Editing an antibody Fv against a bacterial PIN domain-containing protein

The surface that the antibody covered lay mostly toward the C-terminal end of a bacterial PIN domain-containing protein. It took in a helix bearing hydrophobic and charged side chains, short stretches of strand, and the neighboring loops. All structures and outcomes described here were computed with a structural model, so they are plausible predictions that no measurement has confirmed.

Target sequence: MLRLVLDTNVVLDLFHWGNIDAVPIMAALEAGQIQCFADLRTLDELQRVLTYPQLKLTPEMISERYARYSSLIQVVPEGEAPPLPRCKDRDDQKFLELSARSKAHVLVSKDKALLKLKGRTTLEFQIVLPAVASKLIREKNL

Starting heavy and light variable domains: VH: QVQLQESGPGLVKPSQTLSLTCSFSGFSLSTSGYEVGWIRQPSGKGLEWLAHISWDDDKTYNPSLKSRLTISKDTSKNQVSLKITSVTAADTAVYFCARSDDSLSFYDSWGQGTLVTVSS VL: DIQMTQSTSSLSASVGDRVTITCRASQSIGFFLNWYQQKPGKAVKLLIYWASLLQSGVPSRFSGSGSGTDYTLTISSLQQEDFATYFCQQGRTDAWTFGQGTKLEIK

Predicted complex (target, then binder):
């Protein structure tokens, strides 16, 4: 079963009907066909980001989206991560650590700083764009 | 449908330069996030990775052969080329090209291969 | 460089047999291990990617397992069309490497 970690911007895309690259991800999550992992730090970031004025979400929408996402993911306990390359954006380091601790196959991200780390010898997961993750999901369900 | 096809000279004399071309269809190297690689197989032996080139012109070479290898692309023609300088009998092999997504770590489509023989 | 070793170069089996092919990495590669099938005159075919994930269009009798340094490809019930050479490949590093291959022959 495919094992994923989603960065916060990809999680936000799950709730936008026009995001063609996120549609298969959300469908597979709701169908229980893939595993998605989060931890306290990534969930705290999501909760904070959902409040950003640019998103123009009502309190009801924020609560519903957080609860829906939280019901679809598996929470990973805090713990020590293996040695990892440093991400230029320090706020993104938690996604590398979660991906390692959860033994994810892929970290799904649109962040250029994270994507530049792909293929590094210390990573035991791939860092992929949402379109690549959606392609893998479609191919596995055949 | 993704297809790749290798072409080469068939026969090359020792010390010359071997030139190979991979022509492909069903994807592009201009904006697609793909890369094309070259792999060879001497008769009765295993596969040896040679090089790959990505859509953004990032190039990686087998370290043991790097001084002799040059990979390039022509995205308008959907072609990738490999040159191997100063060939010897050890370069006799079937040569394959193959596609990967540059964020993934496997070849999902391969050509049929082309035999190149280095003989005096 | 990460070396990939398939200790068995040739394996004989009959149709209907359960077959296991092994591959070992010289250092940990996590799940970055892929399996390919090669038949004479045909393009090489991806079977299993990332140790255990089945490529689209590959029969479910093929499966992969392993992590770290030791990996296996299993064919649960061998078919006539499965007689071929099988290669493992590591994708952990920028310089990809292949195992020497295991030829599966009819007994």
């Amino acid at each position: 079963m495919l094992r994923l970690v989603l960065d916060t911007n990809v999680v936000l895309d799950l709730f936008h009907w026009g995001n063609i690259d996120a549609v298969p991800i959300m469908a597979a999550l709701e169908a229980g066909q893939i595993q998605c992992f989060a931890d306290l730090r990534t969930l705290d970031e999501l909760q904070r980001v959902l409040t950003y004025p640019q998103l123009k979400l009502t309190p009801e929408m924020i609560s519903e989206r957080y609860a829906r996402y939280s019901s679809l993911i598996q929470v990973v306990p805090e713990g020590e991560a293996p040695p990892l390359p440093r991400c230029k954006d320090r706020d993104d380091q938690k996604f590398l650590e979660l991906s390692a601790r959860s033994k994810a196959h892929v970290l799904v991200s649109k962040d250029k700083a994270l994507l530049k780390l792909k293929g590094r010898t210390t990573l035991e997961f791939q860092i992929v764009l949402p379109a690549v993750a959606s392609k893998l999901i479609r191919e596995k369900n055949l | 449908q993704v297809q790749l096809q290798e072409s080469g000279p068939g026969l090359v004399k020792p010390s010359q330069t071997l030139s190979l071309t991979c022509s492909f269809s069903g994807f592009s190297l201009s904006t697609s996030g793909y890369e094309v690689g070259w792999i060879r197989q001497p008769s009765g032996k295993g596969l040896e990775w040679l090089a790959h080139i990505s859509w953004d012109d990032d190039k990686t070479y087998n370290p043991s052969l790097k001084s002799r290898l040059t990979i390039s692309k022509d995205t308008s023609k959907n072609q990738v080329s490999l040159k191997i300088t100063s060939v010897t009998a050890a370069d006799t092999a079937v040569y394959f090209c193959a596609r990967s997504d540059d964020s993934l770590s496997f070849y999902d489509s391969w050509g049929q291969g082309t035999l190149v023989t280095v003989s005096s | 460089d990460i070396q990939m070793t398939q200790s068995t170069s040739s394996l004989s089996a009959s149709v209907g047999d359960r077959v296991t092919i092994t591959c070992r990495a010289s250092q940990s590669i996590g799940f970055f291990l892929n399996w390919y099938q090669q038949k004479p005159g045909k393009a090489v075919k991806l079977l299993i990617y990332w140790a255990s994930l089945l490529q689209s269009g590959v029969p479910s009798r093929f499966s992969g397992s392993g992590s770290g340094t030791d990996y296996t490809l299993t064919i649960s019930s061998l078919q006539q069309e499965d007689f071929a050479t099988y290669f493992c490949q590591q994708g952990r590093t920028d310089a990809w490497t292949f195992g020497q291959g295991t030829k599966l022959e009819i007994k």

Residues are numbered sequentially along each chain rather than by an antibody scheme, and binder residues are marked heavy or light. At the start, CDR-H3 rested heavy L104 against target V132 and L136 in the helix, while heavy D102 and D108 formed salt bridges with target K118 and K135, respectively. Light F31, F32 and W50 covered the region around target H105 and E124 to Q126. Each round made one edit to the working design, the best found up to that point.

Round 1 made the edit heavy L104I, and the modelled interaction got weaker. Leucine had lain against target V132 and L136, whereas isoleucine could not be placed reliably. Branching closer to the backbone may have suited this helical surface less well, although no contacts were available to confirm that.

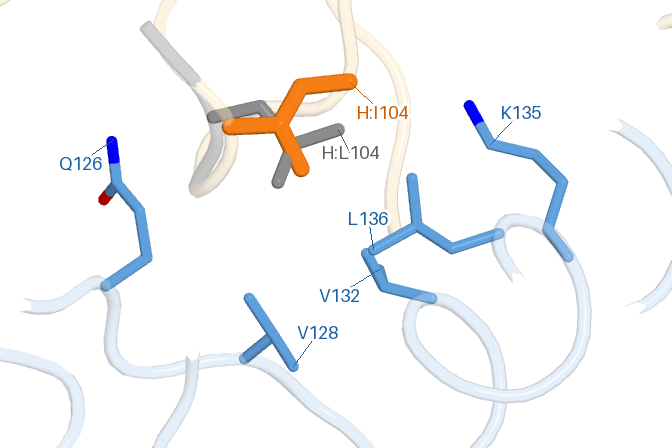
Heavy L104I, with the old side chain in gray, the new one in orange, and target residues including V128, V132 and L136 in blue. Each close-up shows one of several predicted models, with close polar atoms joined by dashes; the text goes by what most predictions agree on, which may be fewer bonds.

In round 2, light L53F made the modelled interaction much stronger. The leucine in CDR-L2 had touched only target H105; phenylalanine kept that contact and also reached target M1 and L2. Its larger, flat ring probably helped by spanning the surface between the histidine and the target's hydrophobic N-terminus. The gain came even though light W50 lost contact with target Q126, and light S56 with target E139. This variant became the working design.

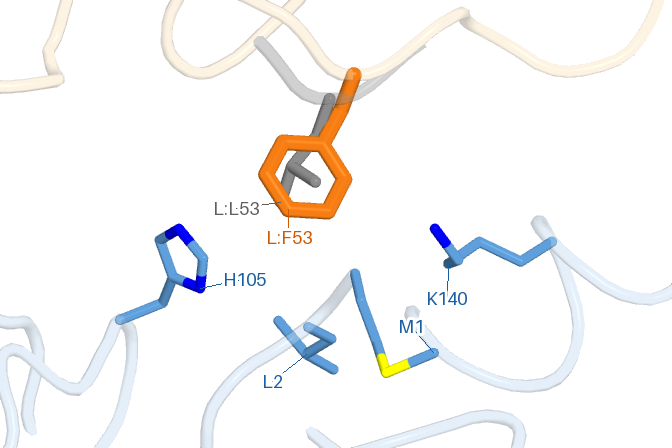
Light L53F beside target M1, L2, H105 and K140.

Round 3 tried light F53S, which ranked far lower. The ring's contacts with target M1, L2 and H105 gave way to a serine of uncertain position. So small and polar a side chain presumably could not cover the same patch.

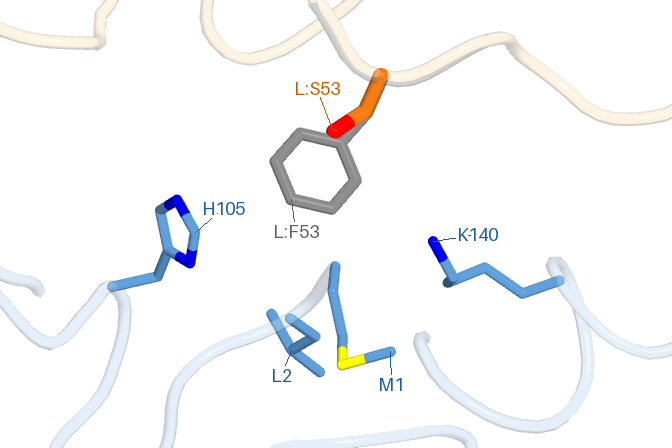
Light F53S, laid onto the earlier design's pose, with target M1, L2, H105 and K140.

With heavy D102W in round 4, the design ranked lower. Aspartate had formed a salt bridge with target K118, while tryptophan merely leaned against that lysine. Contact with a large neutral ring apparently did not make up for the lost charge pair.

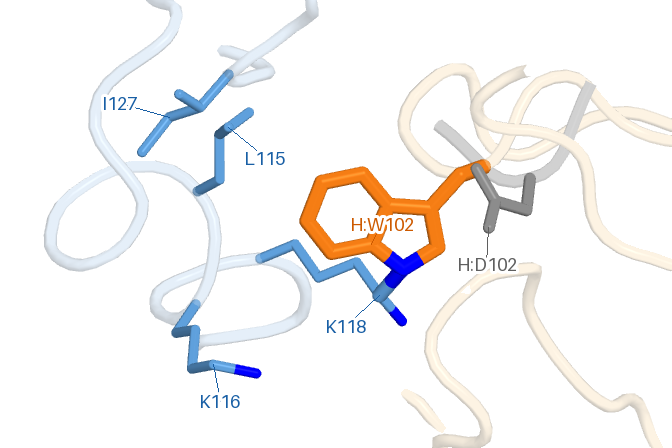
Heavy D102W with target L115, K116, K118 and I127.

Round 5 introduced light F32D, and the modelled interaction became much weaker. This CDR-L1 phenylalanine had lain across target E124, F125 and Q126. Aspartate offered only a hydrogen bond to target Q126, though light F31 and W50 picked up contacts nearby. The loss of broad ring contact was a likely cause, perhaps compounded by placing an acid near target E124.

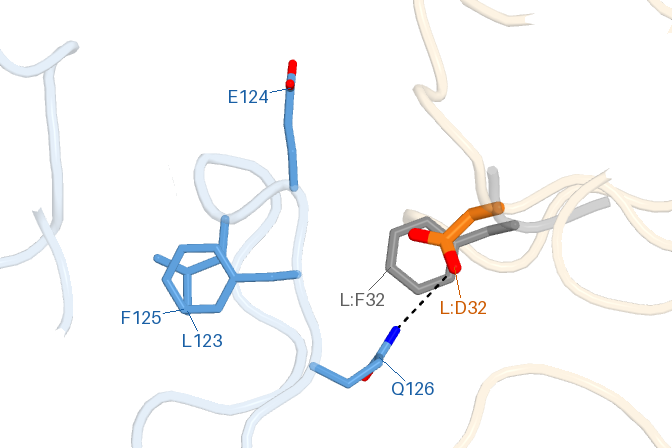
Light F32D alongside target L123, E124, F125 and Q126.

Light F53W, in round 6, ranked lower. Tryptophan still met target M1 and L2, but it left target H105 and touched K140 and L142 near the target's C-terminus. The bulkier ring seemed to fit differently, and its new contacts may have been worth less than the one with the histidine.

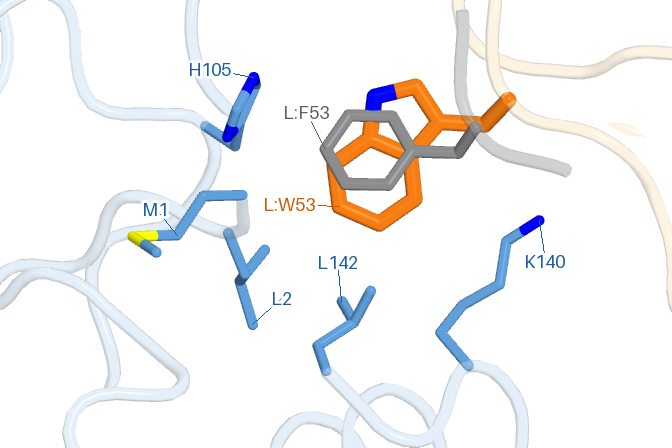
Light F53W among target M1, L2, H105, K140 and L142.

In round 7, light F31Q weakened the modelled interaction. Phenylalanine in this CDR-L1 position had rested on target H105 and F125. Glutamine stayed against target H105 and hydrogen-bonded to the target backbone at H105 and E124, but no longer touched F125. The heavy chain also gained contacts, including a salt bridge from heavy E35 to target K118. Polar groups must shed water to pair up, which may explain why these additions did not compensate for the ring.

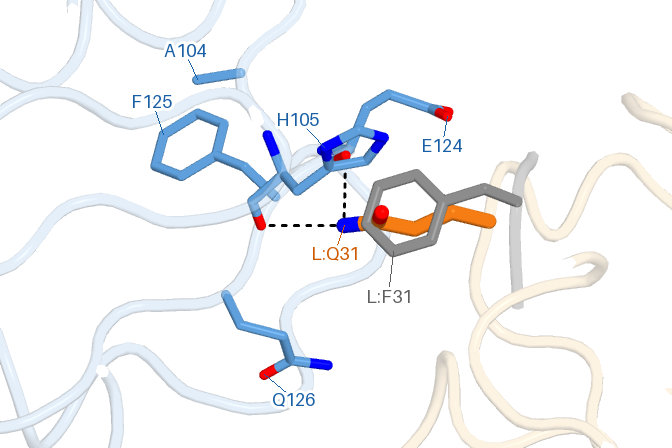
Light F31Q with target A104, H105, E124, F125 and Q126.

Round 8 tested heavy L104P, and the variant ranked lower. Proline touched target V132 and L136 just as leucine had, while heavy Y34 reached target K135 and heavy S103 hydrogen-bonded to the backbone of target I127. The contacts did not explain the decline, though proline's restricted backbone may have strained CDR-H3.

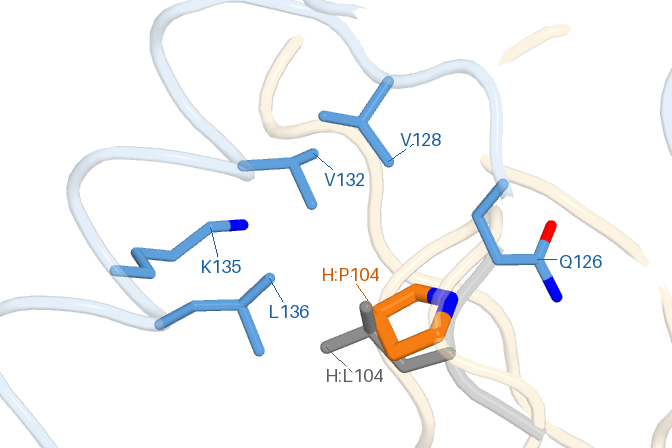
Heavy L104P near target V128, V132, K135 and L136.

Round 9 made light F53Y, and the modelled interaction got much weaker. Where phenylalanine had settled against target M1, L2 and H105, tyrosine had no dependable placement. The two differ by only a hydroxyl, so the site may have lacked room or a partner for that polar group.

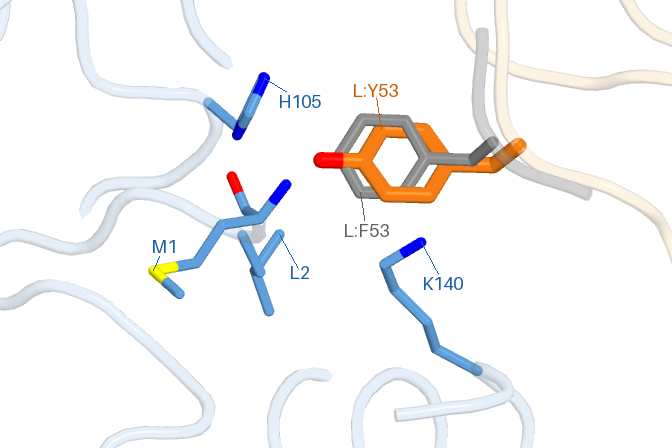
Light F53Y with target M1, L2, H105 and K140.

Heavy D101R followed in round 10 and ranked far lower. In the working design, this CDR-H3 aspartate formed a salt bridge with target K135; the arginine's position remained uncertain. Reversing the charge probably replaced attraction with repulsion near that lysine.

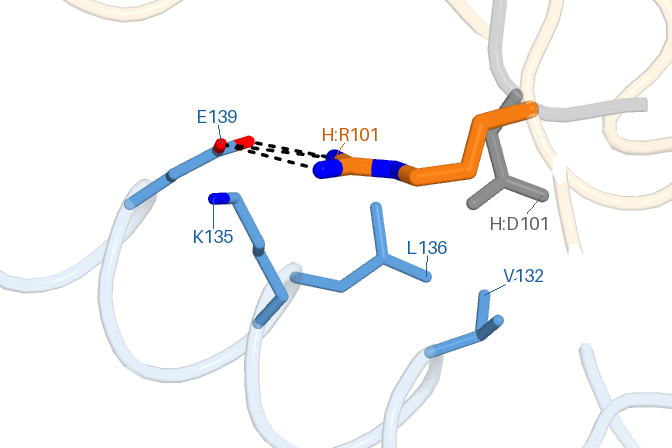
Heavy D101R beside target V132, K135, L136 and E139.

In round 11, heavy L104W gave a weaker modelled interaction. Tryptophan gave up leucine's contacts with target V132 and L136 and lay against target K140 instead. New contacts from heavy S32 and Y34 to the helix did not make up the difference. The ring was perhaps too large for leucine's place, and the results with isoleucine and proline likewise suggested that shape mattered here as well as hydrophobicity.

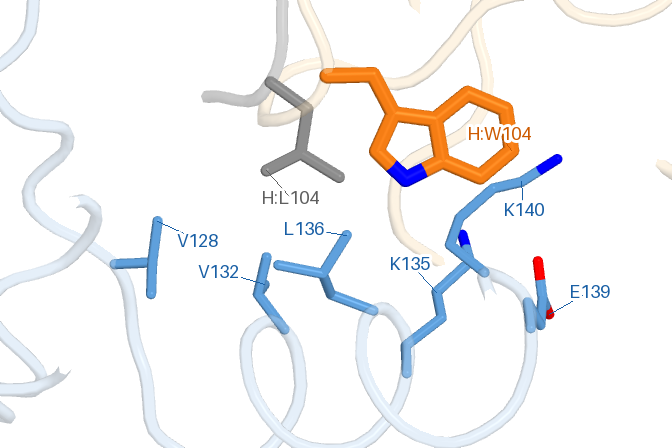
Heavy L104W with target V132, K135, L136, E139 and K140.

Round 12 brought light G30D, and the design ranked far lower. This CDR-L1 glycine had made no consistent contact with the target, and the aspartate could not be located with confidence, so the contacts offered no explanation. The loop may have needed glycine's flexibility, or the acid may have been repelled by target E124.

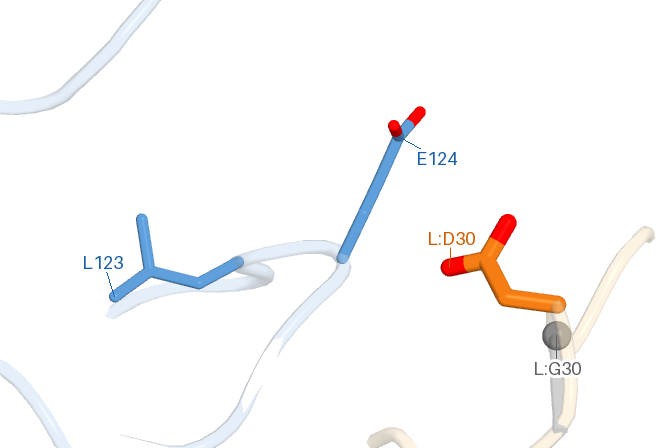
Light G30D near target L123 and E124.

With heavy D102E in round 13, the modelled interaction was essentially unchanged. Glutamate preserved the salt bridge to target K118 and also lay against that residue. Set beside the tryptophan result, this suggested that negative charge mattered more than side-chain length. The working design kept aspartate.

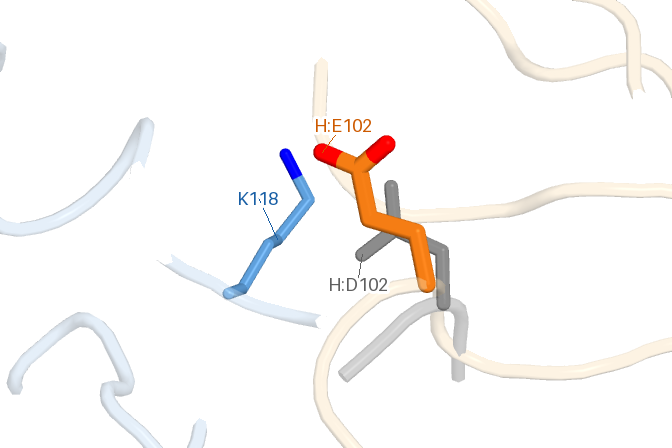
Heavy D102E and target K118.

Round 14 made light Y49I, and the modelled interaction got stronger. The framework tyrosine had pressed against target L136, which isoleucine only grazed. Elsewhere, heavy S105 gained a backbone hydrogen bond to target Q126, heavy D108 formed a salt bridge with target K135, and light W50 reached target L2. The benefit was therefore probably indirect, with the smaller side chain letting nearby loops settle onto the target. The edit joined light F53 in the working design.

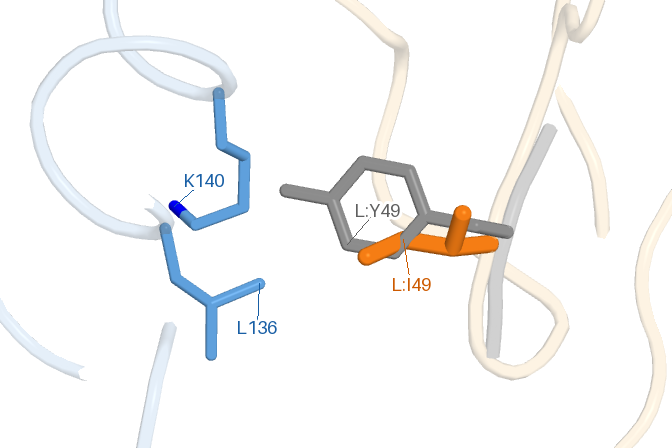
Light Y49I beside target L136 and K140.

Light R92K, in round 15, ranked about level with the working design. In this CDR-L3 position, both arginine and lysine hydrogen-bonded to the backbone of target T121 and L123. Lysine exchanged close packing with target T121 for a salt bridge to target E124, apparently an even trade, and arginine was retained.

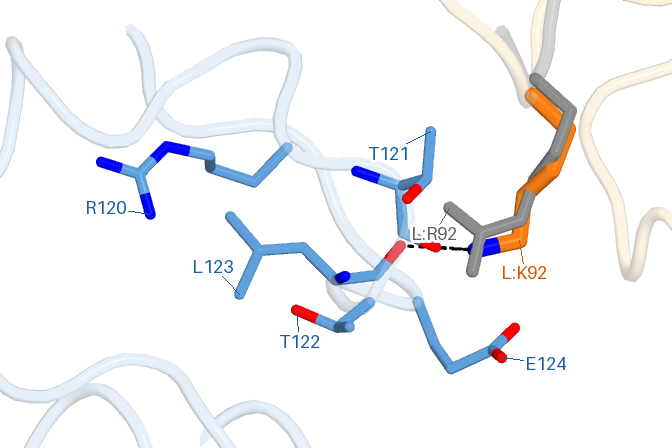
Light R92K along target R120, T121, T122, L123 and E124.

Round 16 tried heavy S54N, which left the ranking much as it was. Neither side chain at this CDR-H2 position made lasting contact with the target, which probably explained the indifference. Heavy S103 gained a contact with target K118 without evident benefit, and the edit was not kept.

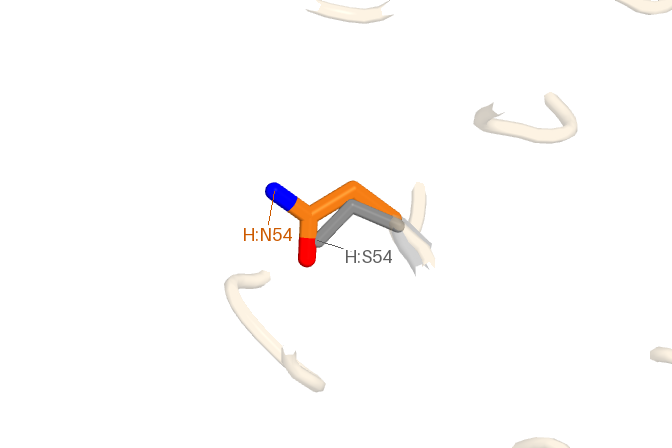
Heavy S54N, with no target residue near enough to be drawn.

The best design overall carried light L53F and light Y49I. It ranked far higher than the starting antibody, and its interface was predicted with moderate confidence.

Final sequences: VH: QVQLQESGPGLVKPSQTLSLTCSFSGFSLSTSGYEVGWIRQPSGKGLEWLAHISWDDDKTYNPSLKSRLTISKDTSKNQVSLKITSVTAADTAVYFCARSDDSLSFYDSWGQGTLVTVSS VL: DIQMTQSTSSLSASVGDRVTITCRASQSIGFFLNWYQQKPGKAVKLLIIWASFLQSGVPSRFSGSGSGTDYTLTISSLQQEDFATYFCQQGRTDAWTFGQGTKLEIK

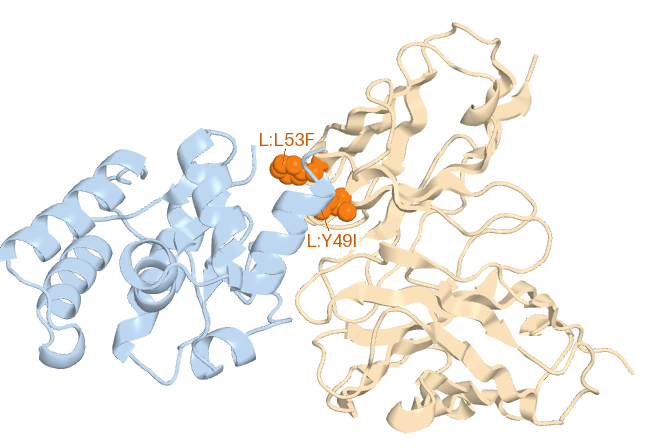
The whole final complex, with the target in pale blue, the binder in pale orange, and the side chains that differ from the start as orange spheres.

Against this target, the predictions favored an aromatic light-chain surface: phenylalanine at light 53 against target M1, L2 and H105, and phenylalanines at light 31 and 32 over target H105 and E124 to Q126. Light W50 also made broad contact, though it was never edited, and beside it isoleucine was preferred to tyrosine at light 49. Either arginine or lysine at light 92 served to hydrogen-bond to the target's loop backbone. In CDR-H3, the predictions favored leucine at heavy 104 against target V132 and L136, with acids facing the target's lysines: aspartate or glutamate at heavy 102 for K118, and aspartate at heavy 101 near K135, which the unedited heavy D108 also engaged.

The predictions argued against serine, tyrosine or tryptophan at light 53, polar replacements for the CDR-L1 rings, aspartate at light 30, removing the acids at heavy 101 and 102, and reshaping heavy 104. New hydrogen bonds did not make up for lost aromatic packing in either round that offered that exchange.